Q: The target is bacterial filamentous hemagglutinin, with this sequence: MIAGSAALEGGSNVLENANFAQKTFSNTFSPEGIKKYSELAGQPIKTIDDLAAALKSGKVSPSNLPVEYIVRDGNTLILNTRTSQALIQAGIPRSQWSTINQTGNEFFEDLLTGQLSRNGLTSAGTPTVRPSGVQNNAN

The starting minibinder has this sequence: SSEEVRRYLRDMALSEGQMALTAFYAVKRHAPPGRSKEEFRRRVREKIERDYGELVGPEGIERMMRVVEEAMR

The predicted pose of the binder on its target:
Amino acid sequence: MIAGSAALEGGSNVLENANFAQKTFSNTFSPEGIKKYSELAGQPIKTIDDLAAALKSGKVSPSNLPVEYIVRDGNTLILNTRTSQALIQAGIPRSQWSTINQTGNEFFEDLLTGQLSRNGLTSAGTPTVRPSGVQNNAN
Amino acid sequence: SSEEVRRYLRDMALSEGQMALTAFYAVKRHAPPGRSKEEFRRRVREKIERDYGELVGPEGIERMMRVVEEAMR
């Protein structure tokens, strides 16, 4: 409770209550993702588990993995779900996440609309995402 | 822009379905009223070829167009 104070300390992360624009995620990155993250880490990165381990060991900095989002109809929606999952799995607090606000960017707005449509979601998204067995799922 | 798309593909690893629907909505956003379904399909295909063709190849383009057909219903 923030009684009698104007300070908003400790709770000001824009993504604290952010929802997801997809229902599931693949643990395995696409070929392009594998290449990108392996180059970034200086070691093989195929899965979210691998990326989380690289974050824990300091081979990858959270600043190299910005979490991108859009605000739509009062909802904050994460675009790159697997990146956020790697940060969570590595125990990186949300206050340390780098973020990019893509609200109003036509490409990312169209991407979000497509993700919501494919997943049968409204602009509220979903508060929970679970692993799937399907490879090459959306990030 | 095409550069934005290539950066995103490299960095974020979109699925073919996401790529197809992104192209669909990009074309739909700027579509004049009254255009034929055939013309719309052609423009979406052109955008897919331009933005994703090198990444997914001819067979990928056809898979993406199947997603577009479903979305057009």
């Amino acid at each position: 409770m923030i009684a009698g104070s104007a300070a908003l300390e400790g709770g000001s992360n824009v993504l604290e209550n952010a929802n997801f624009a997809q229902k599931t995620f693949s643990n395995t990155f696409s070929p392009e993702g594998i290449k990108k993250y392996s180059e970034l880490a200086g070691q093989p990165i195929k899965t979210i588990d691998d990326l989380a381990a690289a974050l824990k060991s300091g081979k990858v900095s959270p600043s190299n993995l910005p979490v991108e989002y859009i605000v739509r109809d009062g909802n904050t929606l994460i675009l790159n779900t697997r990146t956020s999952q790697a940060l969570i799995q590595a125990g990186i607090p949300r206050s340390q996440w780098s973020t990019i606000n893509q609200t109003g960017n036509e490409f990312f707005e169209d991407l979000l609309t497509g993700q919501l449509s494919r997943n049968g979601l409204t602009s509220a998204g979903t508060p929970t995402v679970r692993p799937s067995g399907v490879q090459n799922n959306a990030n | 822009s095409s550069e934005e798309v290539r950066r995103y593909l490299r960095d974020m690893a979109l699925s073919e379905g996401q790529m197809a629907l992104t192209a669909f909505y990009a074309v739909k956003r700027h579509a004049p009223p009254g255009r034929s379904k055939e013309e719309f399909r052609r423009r979406v295909r052109e955008k897919i070829e331009r933005d994703y063709g090198e990444l997914v190849g001819p067979e990928g383009i056809e898979r993406m167009m199947r997603v577009v057909e479903e979305a057009m219903r």

A: All structures and binding outcomes here are predictions from modeled complexes, not measurements.

Q: Do E4N, Q18W and Y25H together reduce the binder's affinity for the target?

A: Yes, predicted affinity decreases, so the starting design remains the template. There, E4 hydrogen-bonds to the target's N105, Q18 rests against its Q115, and Y25 covers its D110, T113 and G114. The mutant has no reliable modeled position, and the blame cannot be divided among its mutations.

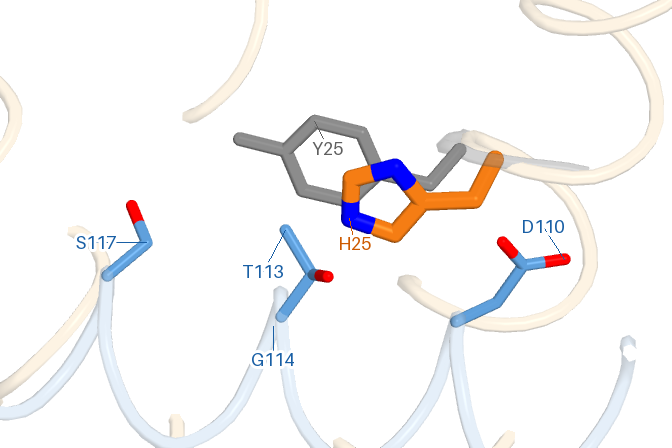
Y25H is overlaid on the template's pose near target D110, T113 and G114, with the old side chain gray, the new one orange and target residues blue. Only one of the repeated predictions is pictured each time, with dashes for its possible hydrogen bonds; some don't hold up in repeat predictions, and the text doesn't count them.

Q: How does L14G compare with the template?

A: It probably underperforms. The binder's L14 sits in a loop and leans on target L111. Glycine removes that hydrophobic side chain and frees the backbone, either of which might explain why the mutant cannot be placed with confidence.

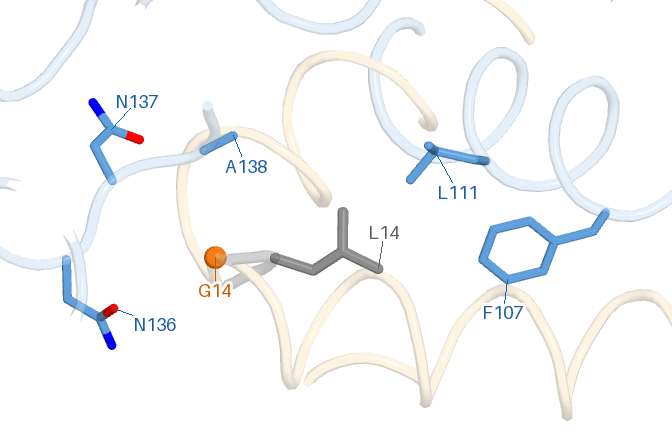
L14G is overlaid on the template's pose beside target F107 and L111.

Q: Do M12S, Q18V and T22A sacrifice binding strength?

A: Yes, predicted strength is sacrificed. In the template, M12 on helix 1 meets target N80, while on helix 2, Q18 meets target Q115 and T22 meets target F107, D110 and L111. Each replacement is smaller and may leave a gap, though the new contacts are uncertain.

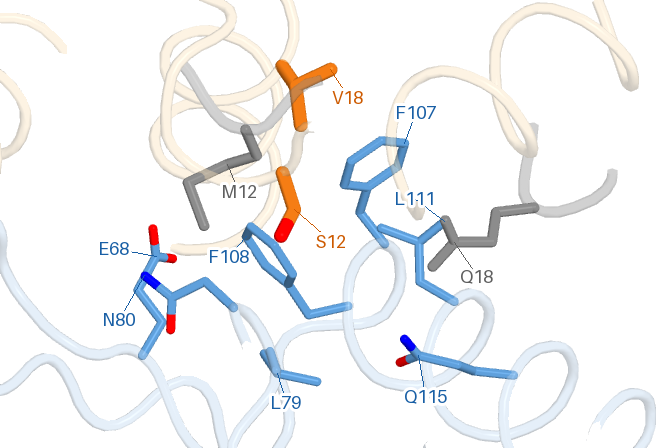
M12S and Q18V appear with target N80, F108, L111 and Q115.

Q: Could A13L weaken the interaction?

A: Yes, it is expected to. This binder loop alanine only grazes target S30, G33 and R82. Leucine may be too bulky there, but with no dependable pose for the mutant, that is a guess.

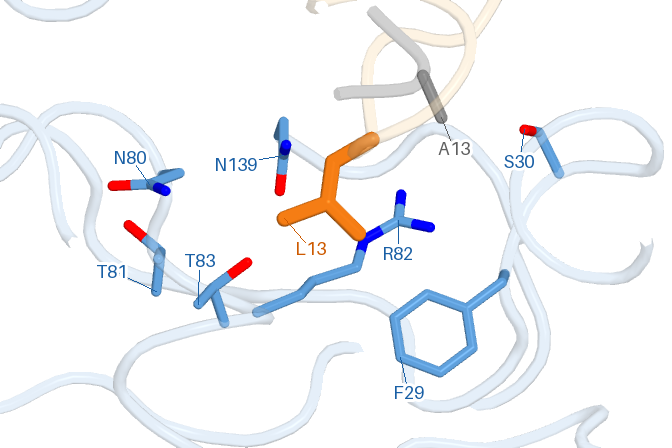
A13L appears with target S30, N80 and R82.

Q: With L55A, is binding tightened or loosened?

A: Loosened, by the look of the prediction. L55, on the binder's helix 3, lies against target E32. Alanine probably cannot reach as far and may also support the helical bundle less well. Where the mutant sits is unresolved.

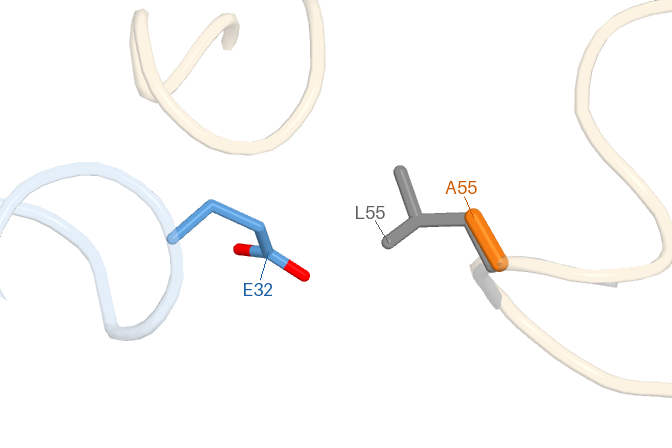
L55A is overlaid on the template's pose beside target E32.

Q: Do Q18V, T22A and R29K reduce affinity?

A: Yes, modeled affinity falls, and no clear binding arrangement emerges. All lie on helix 2, where the template's Q18 touches target Q115, T22 touches target F107, D110 and L111, and R29 lies against target E106 while forming a salt bridge with D110. Lysine keeps the charge but lacks arginine's broad hydrogen-bonding tip. The other mutations could equally be responsible.

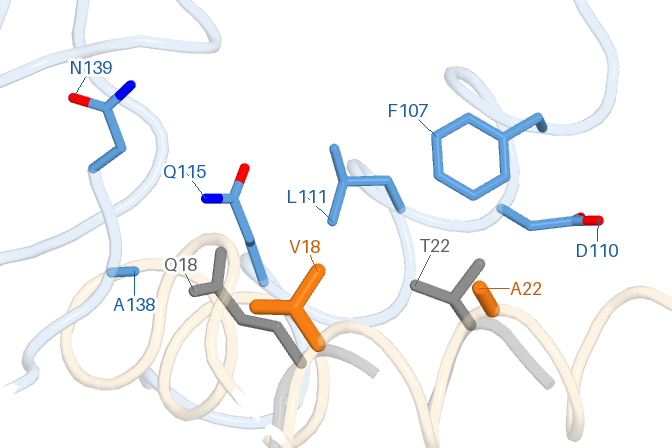
Q18V and T22A are overlaid on the template's pose near target F107, D110, L111 and Q115.

Q: How does a mutant with A13I, Y25L and Y52F measure up?

A: It probably falls short of the template. The binder's A13 only skims target S30, G33 and R82, and its Y52, on helix 3, just reaches target F107. Y25 has a fuller contact, along target D110, T113 and G114, so losing its ring is one possible cause, but the mutant's placement is too uncertain to tell.

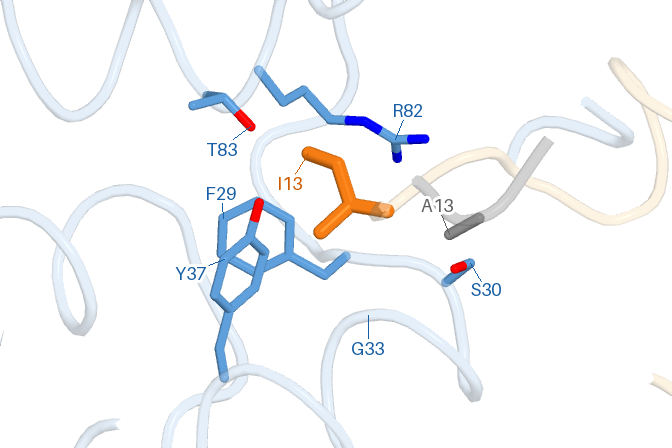
A13I appears with target S30, G33 and R82.

Q: Is binding strength sacrificed with R10K, D11L and A26G?

A: Yes, computed strength drops, with no trustworthy pose. On the template's helix 1, D11 rests on target K36 and makes a backbone hydrogen bond to it, while R10 brushes target E32 and K36. The binder's A26 lightly touches target D110. Removing a negative charge near a lysine could hurt, as could putting glycine in helix 2.

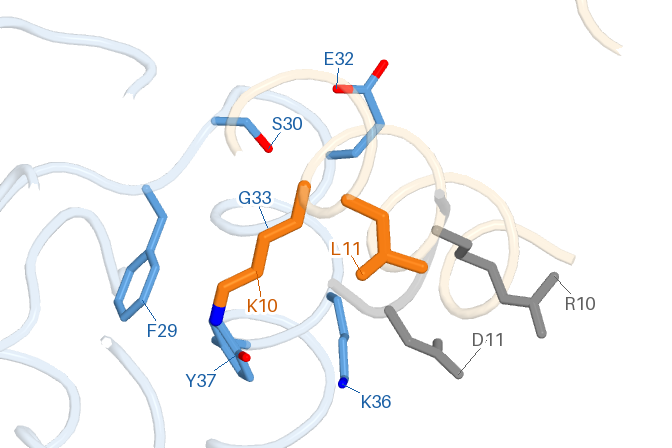
D11L and R10K are overlaid on the template's pose near target E32 and K36.

Q: Could L9G, Y25R and R29E weaken the interaction?

A: Yes, they are predicted to weaken it. The binder's L9 hardly reaches target E32, but glycine may destabilize helix 1. Y25R removes the ring lying on the target helix, and R29E turns the salt-bridge partner of target D110 into a like charge. These are inferences, since the new contacts are unresolved.

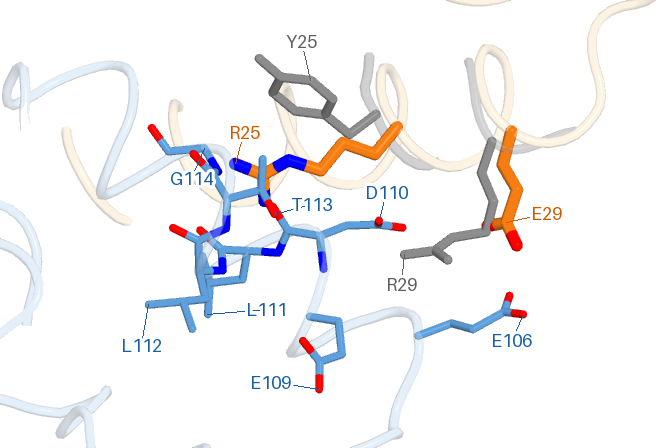
Y25R and R29E are overlaid on the template's pose near target E106, D110 and T113.

Q: With A13S, L21V and R29M, does binding tighten or loosen?

A: It loosens in the prediction, which leaves the mutant's position in doubt. Serine adds polarity to the binder loop near target S30. Valine shortens a helix 2 side chain that reaches target G114 and R118, and methionine cannot keep the salt bridge to target D110. Any of these might contribute.

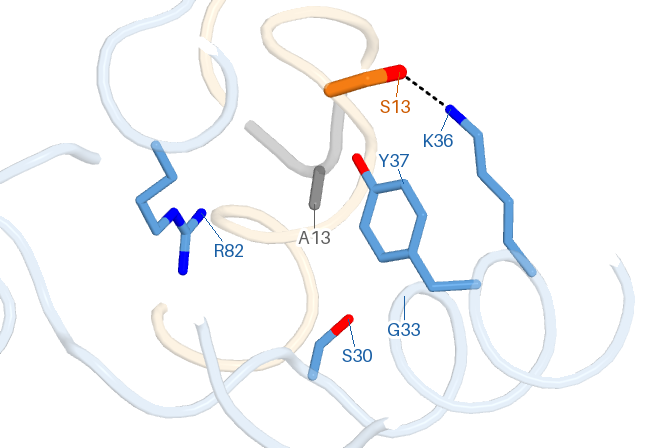
A13S appears with target S30, G33 and R82.

Q: Does Y8K reduce affinity?

A: No, predicted affinity increases greatly, and this mutant becomes the template. On helix 1, Y8 lies against target F107, F108 and L111. Lysine keeps the phenylalanine contacts but gives up L111, and the binder's D11 stops resting on target K36. Those losses do not explain the gain. Perhaps a slender, flexible chain with a positive tip suits the aromatic rings better than a rigid tyrosine.

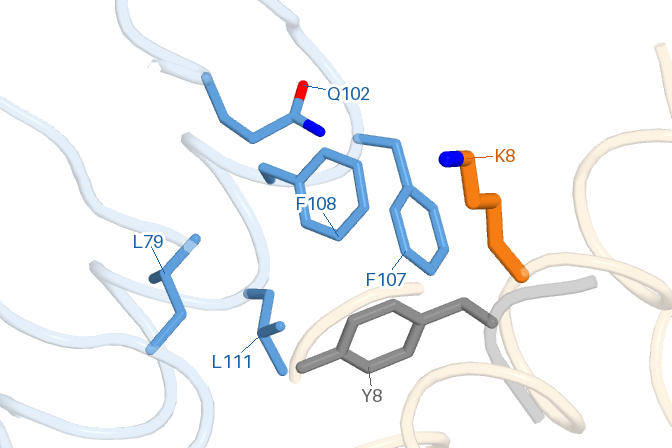
Y8K appears with target F107, F108 and L111.

Q: How does R10V compare with this template?

A: It probably underperforms by a wide margin. The binder's R10 only grazes target K36, and the mutant cannot be placed reliably, so contacts offer little explanation. Valine's branched side chain is a poor helix former and may unsettle helix 1.

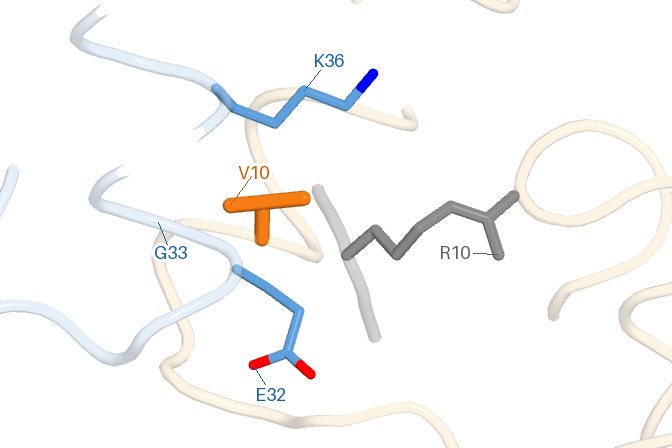
R10V appears with target E32, G33 and K36.

Q: Do L9A, G17E and Y25F sacrifice binding strength?

A: No, predicted strength improves greatly, and all three join Y8K in the template. L9 has no consistent target contact by now, whereas A9 brushes target F107. On helix 2, G17 scarcely reaches target R118, but E17 lies against it and forms a salt bridge. F25 keeps the ring against target D110, T113, G114 and S117, while losing tyrosine's hydrogen bond to S117. The salt bridge plausibly helps, but this mutant cannot apportion the credit.

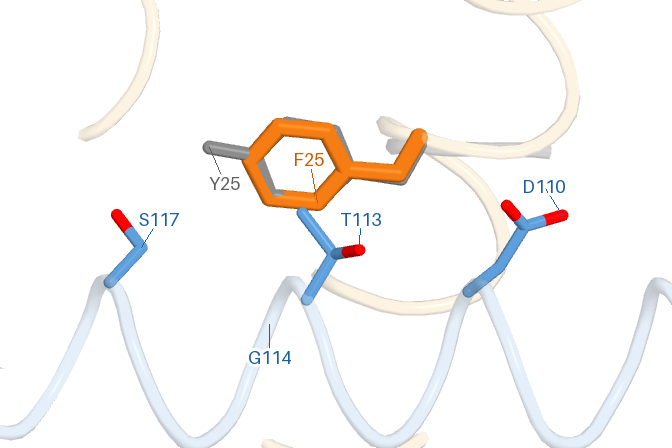
Y25F appears with target D110, T113, G114 and S117.

Q: Could the reversal A9L weaken the interaction?

A: Yes, it is expected to weaken it sharply. Leucine loses alanine's light touch on target F107, and the binder's V5 loses its contact with that ring too. This isolates A9 as important in this template, perhaps because leucine's bulk shifts how helix 1 sits.

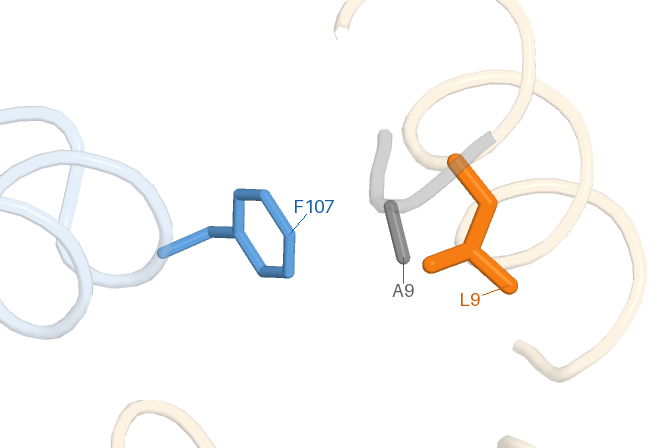
A9L appears with target F107.

Q: With E17D, L21V and Y52D, is binding tightened or loosened?

A: Loosened, going by the model. D17 keeps the salt bridge to target R118 but no longer nestles against it, while V21 still meets target G114 and R118. D52 loses a faint contact with target F107, and the binder's Q18 comes away from target L111. Shorter side chains may fit less snugly even though the charge pairing survives.

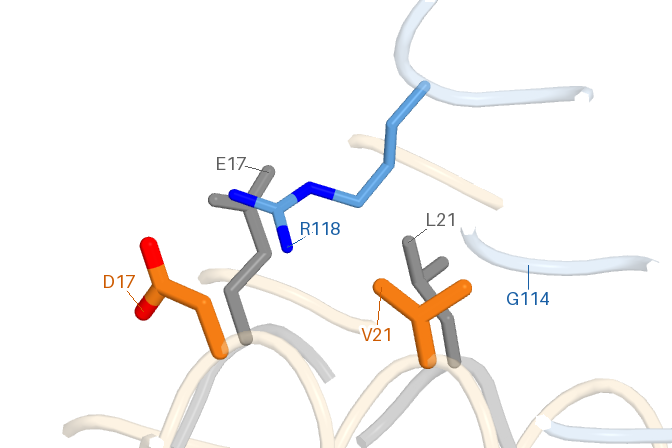
L21V and E17D appear with target G114 and R118.

Q: Does K8R reduce affinity?

A: No, predicted affinity seems steady, and the template keeps K8. Arginine rests on target F107 and F108 just as lysine does, which fits the idea that this spot suits a long, flexible, positive side chain.

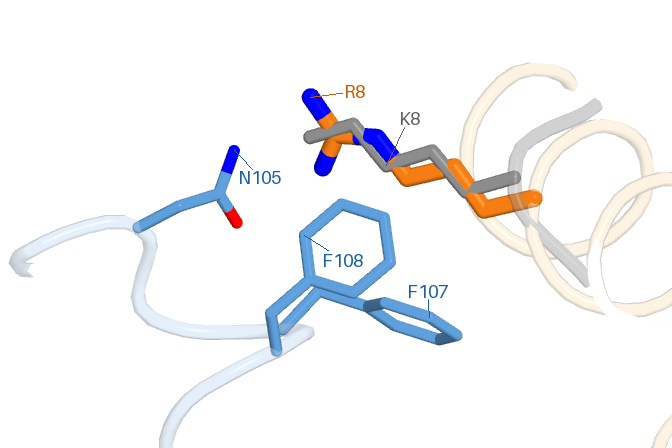
K8R appears with target N105, F107 and F108.

Q: How do L14G, F25D and H30N fare against the template?

A: The mutant probably does far worse, and it has no convincing pose. Glycine strips away the loop side chain that now covers target F107 and L111. Aspartate replaces the ring with a negative charge beside target D110. Asparagine may miss the hydrogen bond from H30, on helix 2, to target E106. Their effects cannot be separated here.

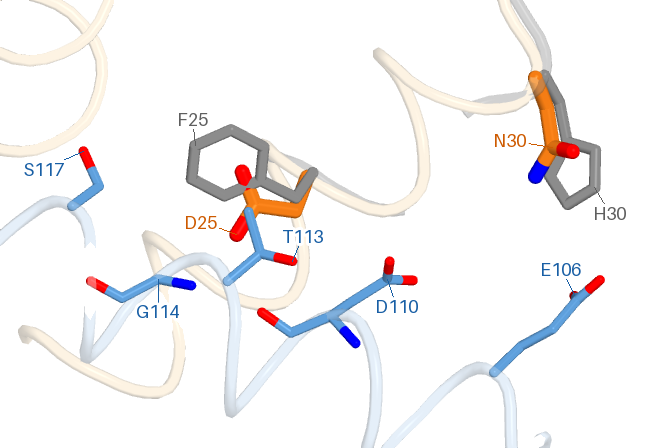
F25D and H30N are overlaid on the template's pose near target E106, D110 and T113.

Q: Do E17R, A26L and R29F sacrifice binding strength?

A: Yes, a great deal of predicted strength is lost. E17R puts a positive charge opposite target R118, and R29F removes the charge paired with target D110, so neither salt bridge can persist. A26L adds bulk where alanine just reaches that same aspartate. Lost charge pairing is a reasonable suspect, though the mutant's contacts are undetermined.

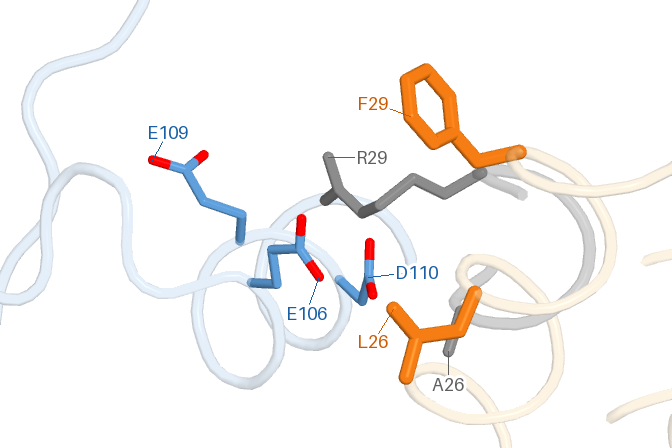
R29F and A26L are overlaid on the template's pose near target E106, E109 and D110.

Q: Could E17Q, Q18Y and T22W weaken the interaction?

A: Yes, the prediction is much weaker binding, with no settled placement. Glutamine lacks the charge that pairs with target R118. The binder's Q18 fits against target L111, and its T22 against target F107, D110 and L111, so large rings at these positions may push the helices apart.

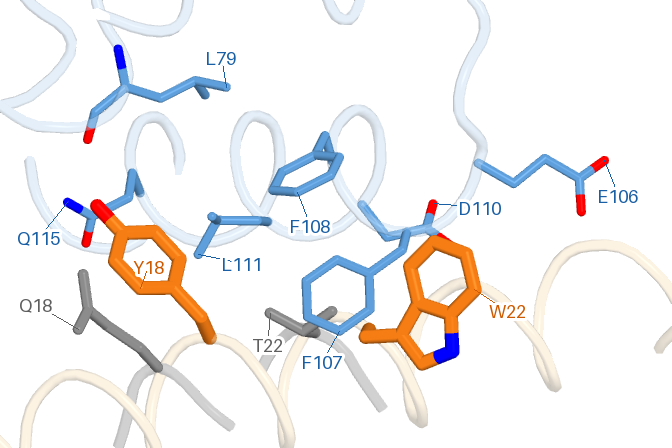
T22W and Q18Y are overlaid on the template's pose near target F107, D110 and L111.

Q: Which design ranks highest overall?

A: The one carrying Y8K, L9A, G17E and Y25F. It is predicted to bind far better than the start, and its modeled interface is confident. Its sequence is: SSEEVRRKARDMALSEEQMALTAFFAVKRHAPPGRSKEEFRRRVREKIERDYGELVGPEGIERMMRVVEEAMR

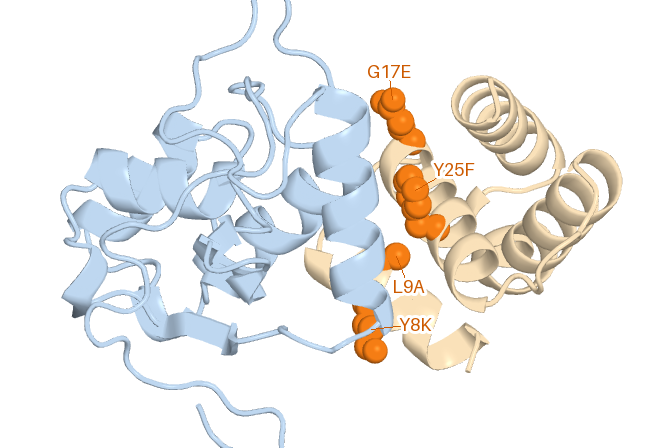
The whole complex shows the target in pale blue and the binder in pale orange, with Y8K, L9A, G17E and Y25F as orange spheres.

Q: What does this target want from a binder?

A: The predictions favor a close fit along the target helix from E106 to R118. Its hydrophobic patch of F107, F108 and L111 is covered by the binder's V5, K8, M12, L14, Q18 and T22, with M12 also reaching target E68, L79 and N80. Single mutations favor lysine or arginine over tyrosine at binder position 8, alanine over leucine at 9 and 13, arginine over valine at 10, and keeping leucine at 14 and 55.

The evidence for helix 2 comes from combined mutations and is less certain. It favors glutamate at 17 facing target R118, arginine at 29 facing target D110, and histidine at 30 hydrogen-bonding to target E106. Between them, leucine at 21 and an aromatic ring at 25 cover the surface around target G114. The predictions argue against removing or reversing those paired charges, placing large rings at 18 and 22, or introducing glycine in the contact loop and helices.